# Reshaping a helical minibinder against a DUF305 protein

The starting design was a 68-residue minibinder with two helices, laid against a DUF305 domain-containing protein from Hyphomicrobiales.

Target: MKRFTFSLFALGLLVASPALAQDHSGHAAGMAHDKTSAAYMEAMKRMDAAMASAPMSGKPGVDFAEMMIPHHQSAIDMAKAYLESGENDPTITKIARDVVASQEREIAELRDWLKAHGGQ

Starting binder: LEEFLEAVESLAKSYGNLIRRLREQYEKQEDPEDKEAYFAMMEWVARERQRFLEFAEIIAEEMEAREQ

In silico complex, binder last:
Amino acid sequence: MKRFTFSLFALGLLVASPALAQDHSGHAAGMAHDKTSAAYMEAMKRMDAAMASAPMSGKPGVDFAEMMIPHHQSAIDMAKAYLESGENDPTITKIARDVVASQEREIAELRDWLKAHGGQ
Amino acid sequence: LEEFLEAVESLAKSYGNLIRRLREQYEKQEDPEDKEAYFAMMEWVARERQRFLEFAEIIAEEMEAREQ
């Protein structure tokens, strides 16, 4: 039986490293907003392109990894854009950081899996 | 916040499209192990979709709190 096991439990005692940005209240929020809007649109465009080009190899693990990696990258790009926006909602910021950390870890796992199986 | 909410909602919708694509592959497979693998992947993606739907709800609630 080919089982695709993803370990989904987050390490509850790990505090993810935050962005290194030392932001000051009142920084140029207007410029950050324009960059943030562009980043969201770029991430959505990449996501749409990845869904349109999804591979149809017939190998379940390959199909999954090839589709999930670019989708995850788009989610990371959106969350990072929020974190760089100057918007400092403590609840949303915490979740956005968790998205970046967990999805970067998952991409690494998916790429490692592809390396082990794609070379075959 | 509103633009971020739209982005997160777009992610959740994209997961729905991914589930549909995986279901198409599930239905094409004759090997029971391959069918089971695609089904497990659909379940994994559904959990991720739910995670992002819950994130969208949190963003919407924070937006409403700011209006008060």

The binder's first helix set F4, L11 and L18 along a methionine-rich stretch of the target. Its second ran from the target's P60 and F64 to I92 and I95. All structures were computer models, and effects on binding were predicted from them, not measured.

Each variant was built on and compared with the template, the best design up to that point. Changed residues always belong to the binder, and the partners they touched to the target.

## 1. L18I+D34N

L18 lay against the target's M51, M67 and M68, while D34 touched P60 and formed a salt bridge with K2.

Predicted affinity rose, and this variant became the template. I18 kept all three methionines and added H71, while N34 gave up the salt bridge but stayed beside P60. Closer packing may have helped, though neither change was tested alone.

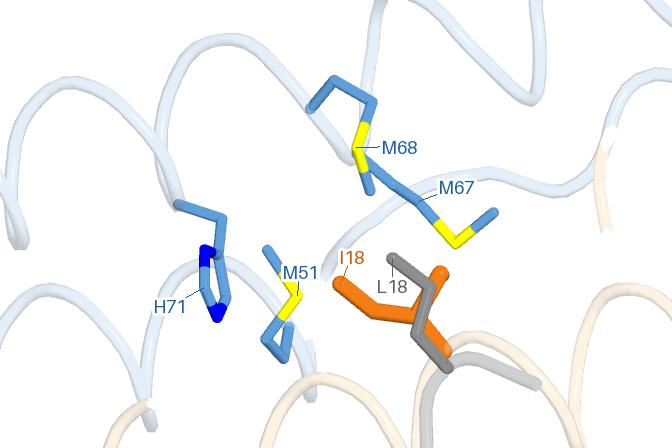
L18I beside target M51, M67, M68 and H71, with the old side chain gray, the new one orange and target residues blue. The close-ups each come from a single predicted structure, whose polar contacts are dashed; the text goes by what most predictions agree on, which may be fewer bonds.

## 2. L1R+A7L+Q29Y+M41L

L1 touched the target's I92, A7 sat against Y40 and M78, Q29 grazed G58, and M41 met P60 and F64.

The variant was predicted to bind far worse and could not be placed reliably on the target. Leucine may have crowded the space that suited alanine at position 7, but any of the four changes could have contributed.

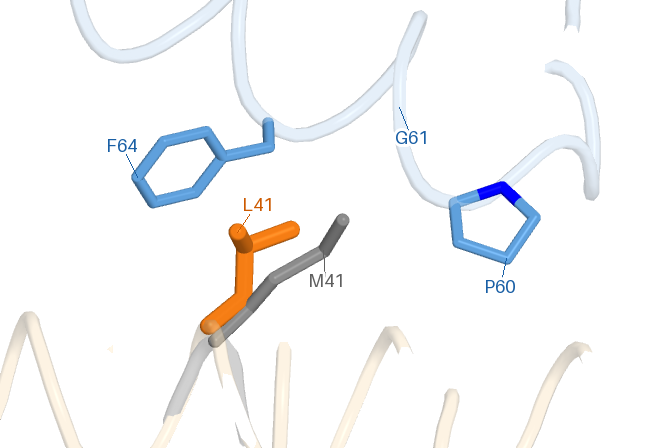
M41L near target P60, G61 and F64, with the variant superimposed on the template's pose.

## 3. E3P+I58A

E3 hydrogen-bonded to the target's H33 and S37 and leaned on Y40. I58 rested against I95.

Predicted affinity held about level, so the template stayed. P3 retained only Y40, and A58 hardly reached the target, while binder F52 and F55 picked up contacts. The lost interactions were apparently dispensable or compensated, and proline is often tolerated in a helix's first turn.

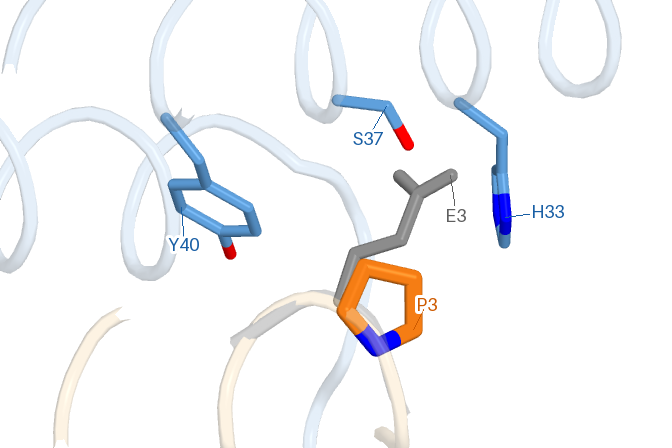
E3P with target H33, S37 and Y40.

## 4. N17R

N17, on the first helix, had no lasting contact with the target.

The change made little difference to predicted affinity and was set aside. R17 did form a salt bridge with the target's D48, but an exposed ion pair may barely repay the cost of shedding water and fixing a flexible side chain.

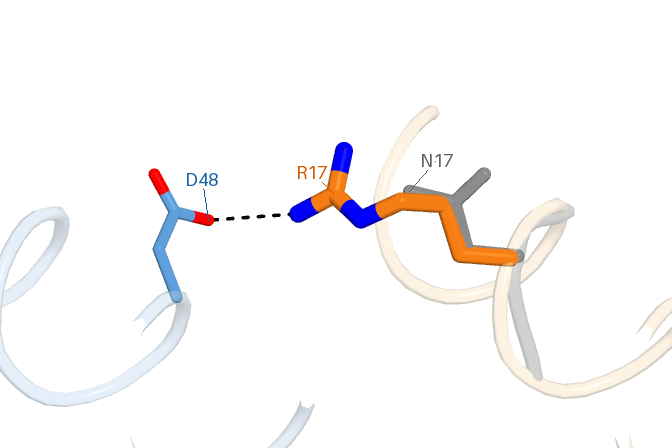
N17R with target D48.

## 5. E3R+F4Y+A7G+F55L

E3 met the target's H33, S37 and Y40. F4 nestled among Y40, M78, A79, Y82 and I92, with A7 nearby against Y40 and M78. F55 covered I92 and I95.

Predicted affinity fell steeply, and no dependable binding position emerged. A hydroxyl in a largely nonpolar pocket and a helix-loosening glycine were both plausible liabilities, but their effects could not be separated from the rest.

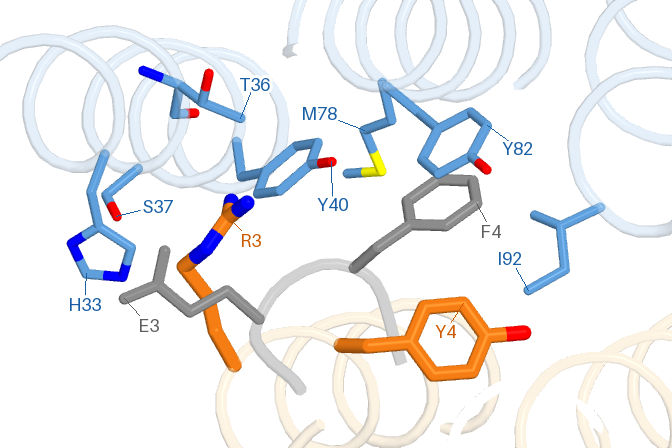
F4Y and E3R near target H33, T36, S37, Y40, M78, Y82 and I92, with the variant overlaid on the template's pose.

## 6. N17R+A37G+M41A+W44Q

N17 was still without a steady partner. On the second helix, A37 touched the target's P60, M41 met P60 and F64, and W44 lay over F64 and M68.

This combination was predicted to bind better and became the template. R17 paired with D48 and reached M51. G37 only brushed P60, while A41 and Q44 both kept F64, and binder S14 gained a hydrogen bond to H71. Since N17R alone had been neutral, the smaller side chains probably contributed, perhaps by letting the helices settle closer.

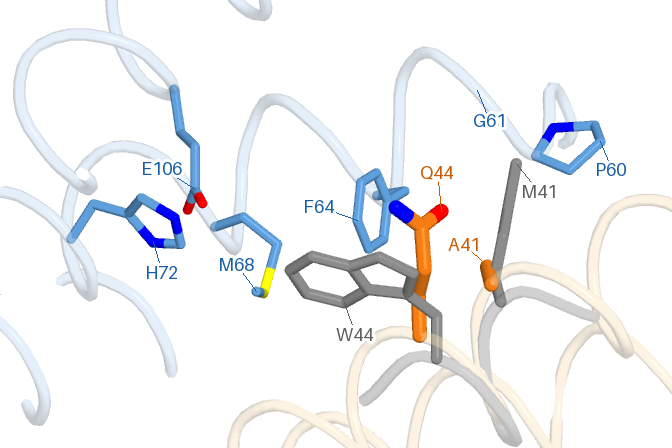
W44Q and M41A with target P60, G61, F64, M68, H72 and E106.

## 7. S14G

S14 sat against the target's M47 and hydrogen-bonded to H71.

Predicted affinity fell. G14 scarcely touched M47, M51 or H71. This lone change suggested that the hydroxyl was useful, although glycine may also have weakened the helix.

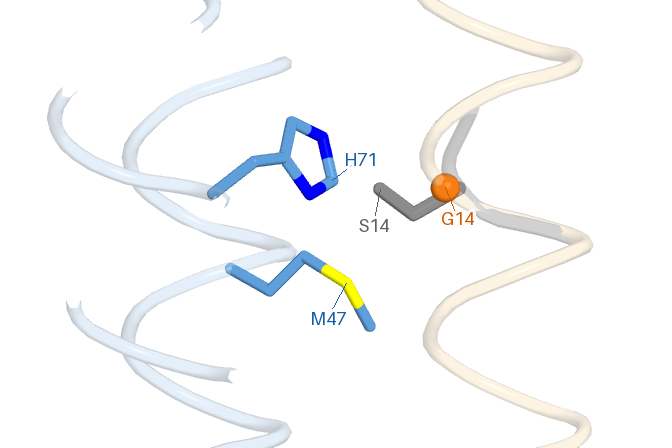
S14G with target M47 and H71, the old binder superimposed on the new pose.

## 8. E3Q+F55N

E3 had hydrogen bonds to the target's H33 and S37 and contact with Y40, while F55 covered I92 and I95.

The pair was predicted to bind much worse. The binder shifted, Q3 kept H33 and Y40, and N55 reached only I95. Binder E48 and R51 lost their hydrogen bonds to target Q103 and S102. Since E3P had been tolerated in variant 3, the likelier cause was a polar asparagine facing a hydrophobic patch.

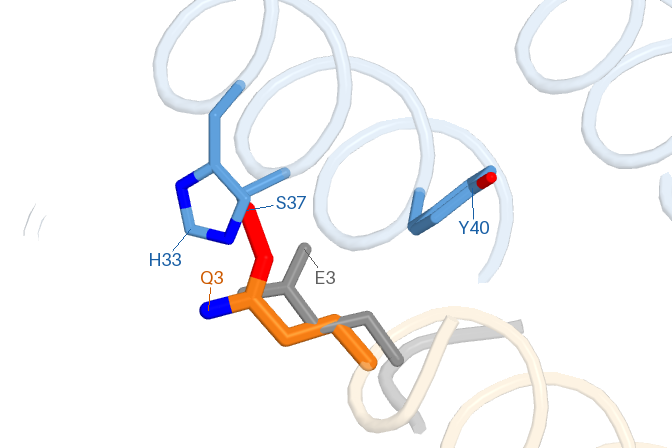
E3Q with target H33, S37 and Y40, the old binder overlaid on the new pose.

## 9. F4W+E6M+R21V+F55Y

F4 occupied its pocket beside the target's Y40 and Y82, and E6 had no steady partner. R21 touched M56 and hydrogen-bonded to the M51 backbone. F55 lay on I92 and I95.

Here predicted affinity declined. W4 traded I92 for A96, and Y55 traded it for V99. V21 met M56 and M67 but lacked the hydrogen bond, and M6 found no partner. Losing that bond or the packing around I92 may have mattered, though no change was isolated.

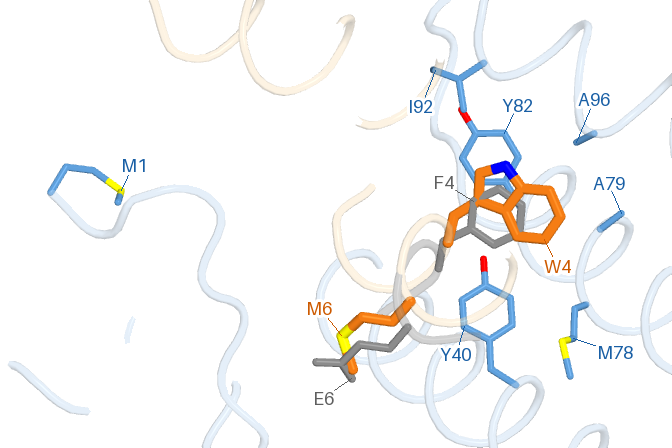
F4W and E6M with target M1, Y40, M78, A79, Y82, I92 and A96.

## 10. L11P

L11, midway along the first helix, fitted against the target's M47, H71 and A75.

A large fall in predicted affinity followed. P11 touched only M78, and the hydrogen bond from binder S14 to H71 disappeared. Proline cannot donate a backbone hydrogen bond, so it probably distorted the helix as well as removing leucine's packing.

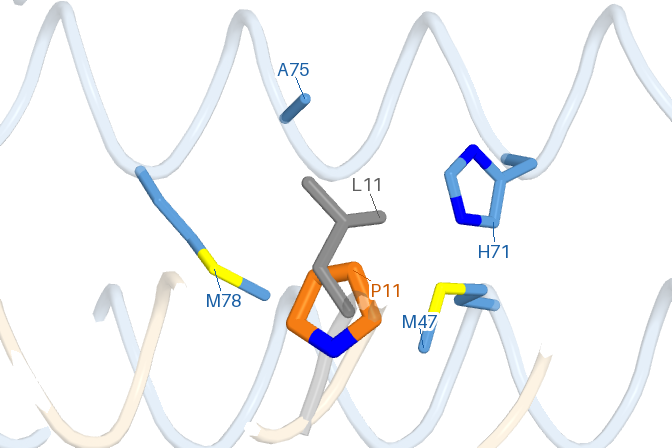
L11P with target M47, H71, A75 and M78.

## 11. E2V+E3V+L22K

E2 skimmed the target's T5, and L22 just reached D63. E3 contacted H33, S37 and Y40.

The variant was predicted to bind far worse, with no trustworthy pose. The old contacts did little to explain so large a loss. Two adjacent valines, which favor helices poorly, or a new charge at position 22 may have unsettled the binder's fold.

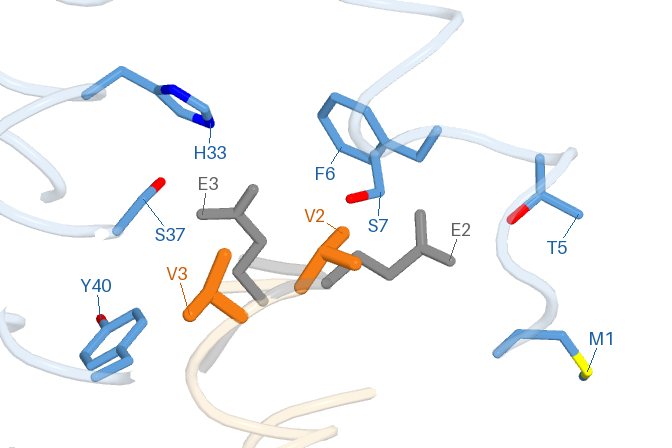
E3V and E2V near target M1, T5, F6, S7, H33, S37 and Y40, with the variant placed on the template's pose.

## 12. S10W+R51H

S10 touched the target's M44, and R51 hydrogen-bonded to S102.

Predicted affinity dropped. W10 spread across M44, M47, D48 and M78, but the binder moved, H51 had no stable partner, and binder E48 and F52 lost Q103. The bulky ring may have displaced the binder, or histidine may have been too short to replace arginine.

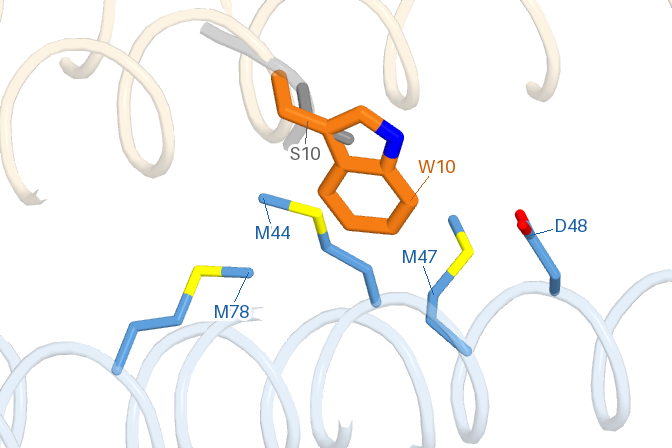
S10W with target M44, M47, D48 and M78.

## 13. Y38H

Y38 lay along a target loop, touching P60 and hydrogen-bonding to the backbones of G58 and K59 and to nearby D63.

The histidine variant was predicted to bind worse. H38 stayed against the loop and kept the bond to D63, but lost both backbone bonds. Tyrosine's longer reach and hydroxyl probably suited this site better.

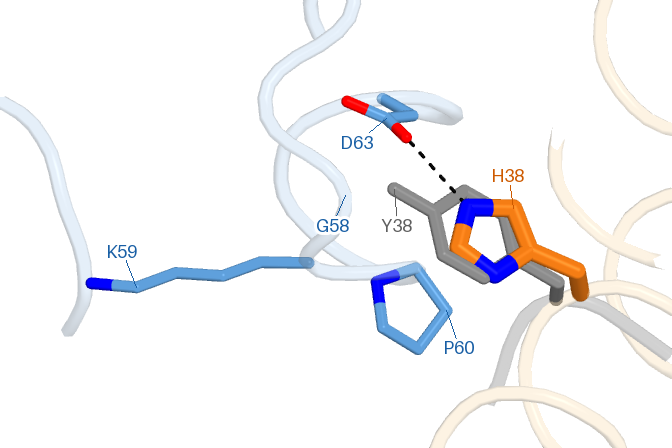
Y38H with target G58, K59, P60 and D63.

## 14. I18L+F55I+R66H

I18 touched the target's M51, M67 and H71, F55 met I92 and I95, and R66 formed a salt bridge with E87.

Predicted affinity rose, giving a new template. The restored L18 kept both methionines, I55 kept I95, and H66 hydrogen-bonded to D89. Binder L11 regained M78, and R21 added a bond to the A54 backbone. The gain may have come from better overall seating. Isoleucine was evidently not required at 18, nor an aromatic ring at 55.

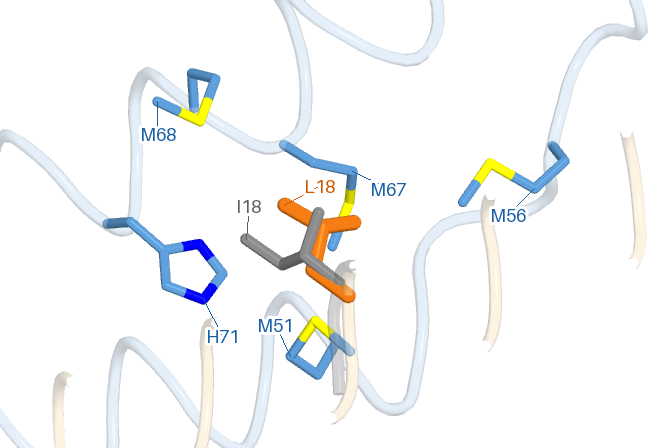
I18L with target M51, M56, M67, M68 and H71.

## 15. E6V+L18I+Y38L

E6 had no regular partner, L18 met the target's M51 and M67, and Y38 was hydrogen-bonded to G58, K59 and D63.

This set was predicted to bind much worse. V6 made no lasting contact, I18 added H71, and L38 retained only P60. Earlier templates had accommodated I18, whereas Y38H alone had hurt, so the loss of tyrosine's hydrogen bonds was the leading suspect.

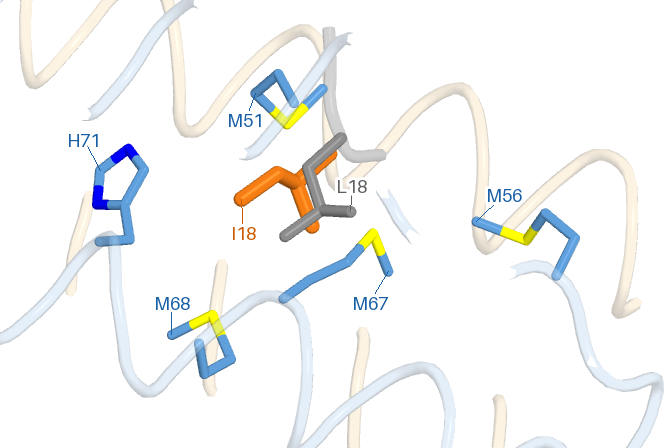
L18I with target M51, M56, M67, M68 and H71.

## 16. L1K

L1 touched the target's Y82 and I92, and its backbone hydrogen-bonded to E87.

Predicted affinity rose, and the change was kept. K1 let go of Y82 but preserved the other two contacts and added a salt bridge with D89. Lysine likely suited this edge because its carbon chain could rest on I92 while its charge reached the acidic loop.

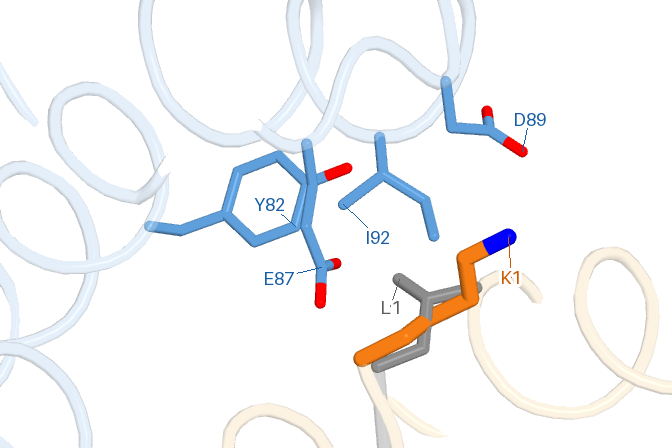
L1K with target Y82, E87, D89 and I92.

## What the predictions favored

Variant 16 was the best overall, predicted to bind far better than the starting design. It carried L1K, N17R, D34N, A37G, M41A, W44Q, F55I and R66H, with position 18 back at leucine.

Final binder: KEEFLEAVESLAKSYGRLIRRLREQYEKQEDPENKEGYFAAMEQVARERQRFLEIAEIIAEEMEAHEQ

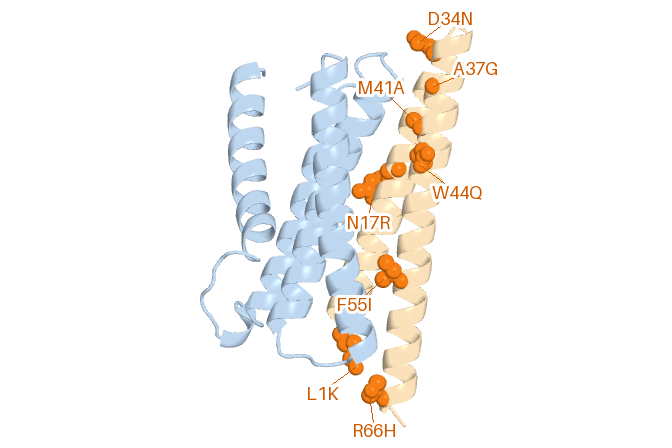
The final complex, with the target pale blue, the binder pale orange and side chains that differ from the start as orange spheres.

The predictions favored an intact first helix with hydrophobic side chains facing the target: F4 between target Y40 and Y82, L11 against M47 and A75, and leucine or isoleucine at 18 against M51 and M67. On the second helix they favored F52 against target V99, isoleucine at 55 against I95, and less bulk at 37, 41 and 44, near target P60 and F64. Most of this evidence came from combined changes or persistent contacts.

Single changes gave the clearest support to three polar residues: binder S14 at target H71, Y38 at the G58 loop and D63, and K1 at D89. Binder R21 and R51 also held hydrogen bonds in the final model, and variants replacing them fared worse, though with other changes present.

The models argued against proline at 11, glycine at 14 and shorter side chains at 38. Less certainly, they argued against larger residues at 4, 7 and 10 and polar groups at 55. Extra contacts alone did not ensure higher predicted affinity, and the favored designs kept both helices seated with their hydrogen bonds to the target in place.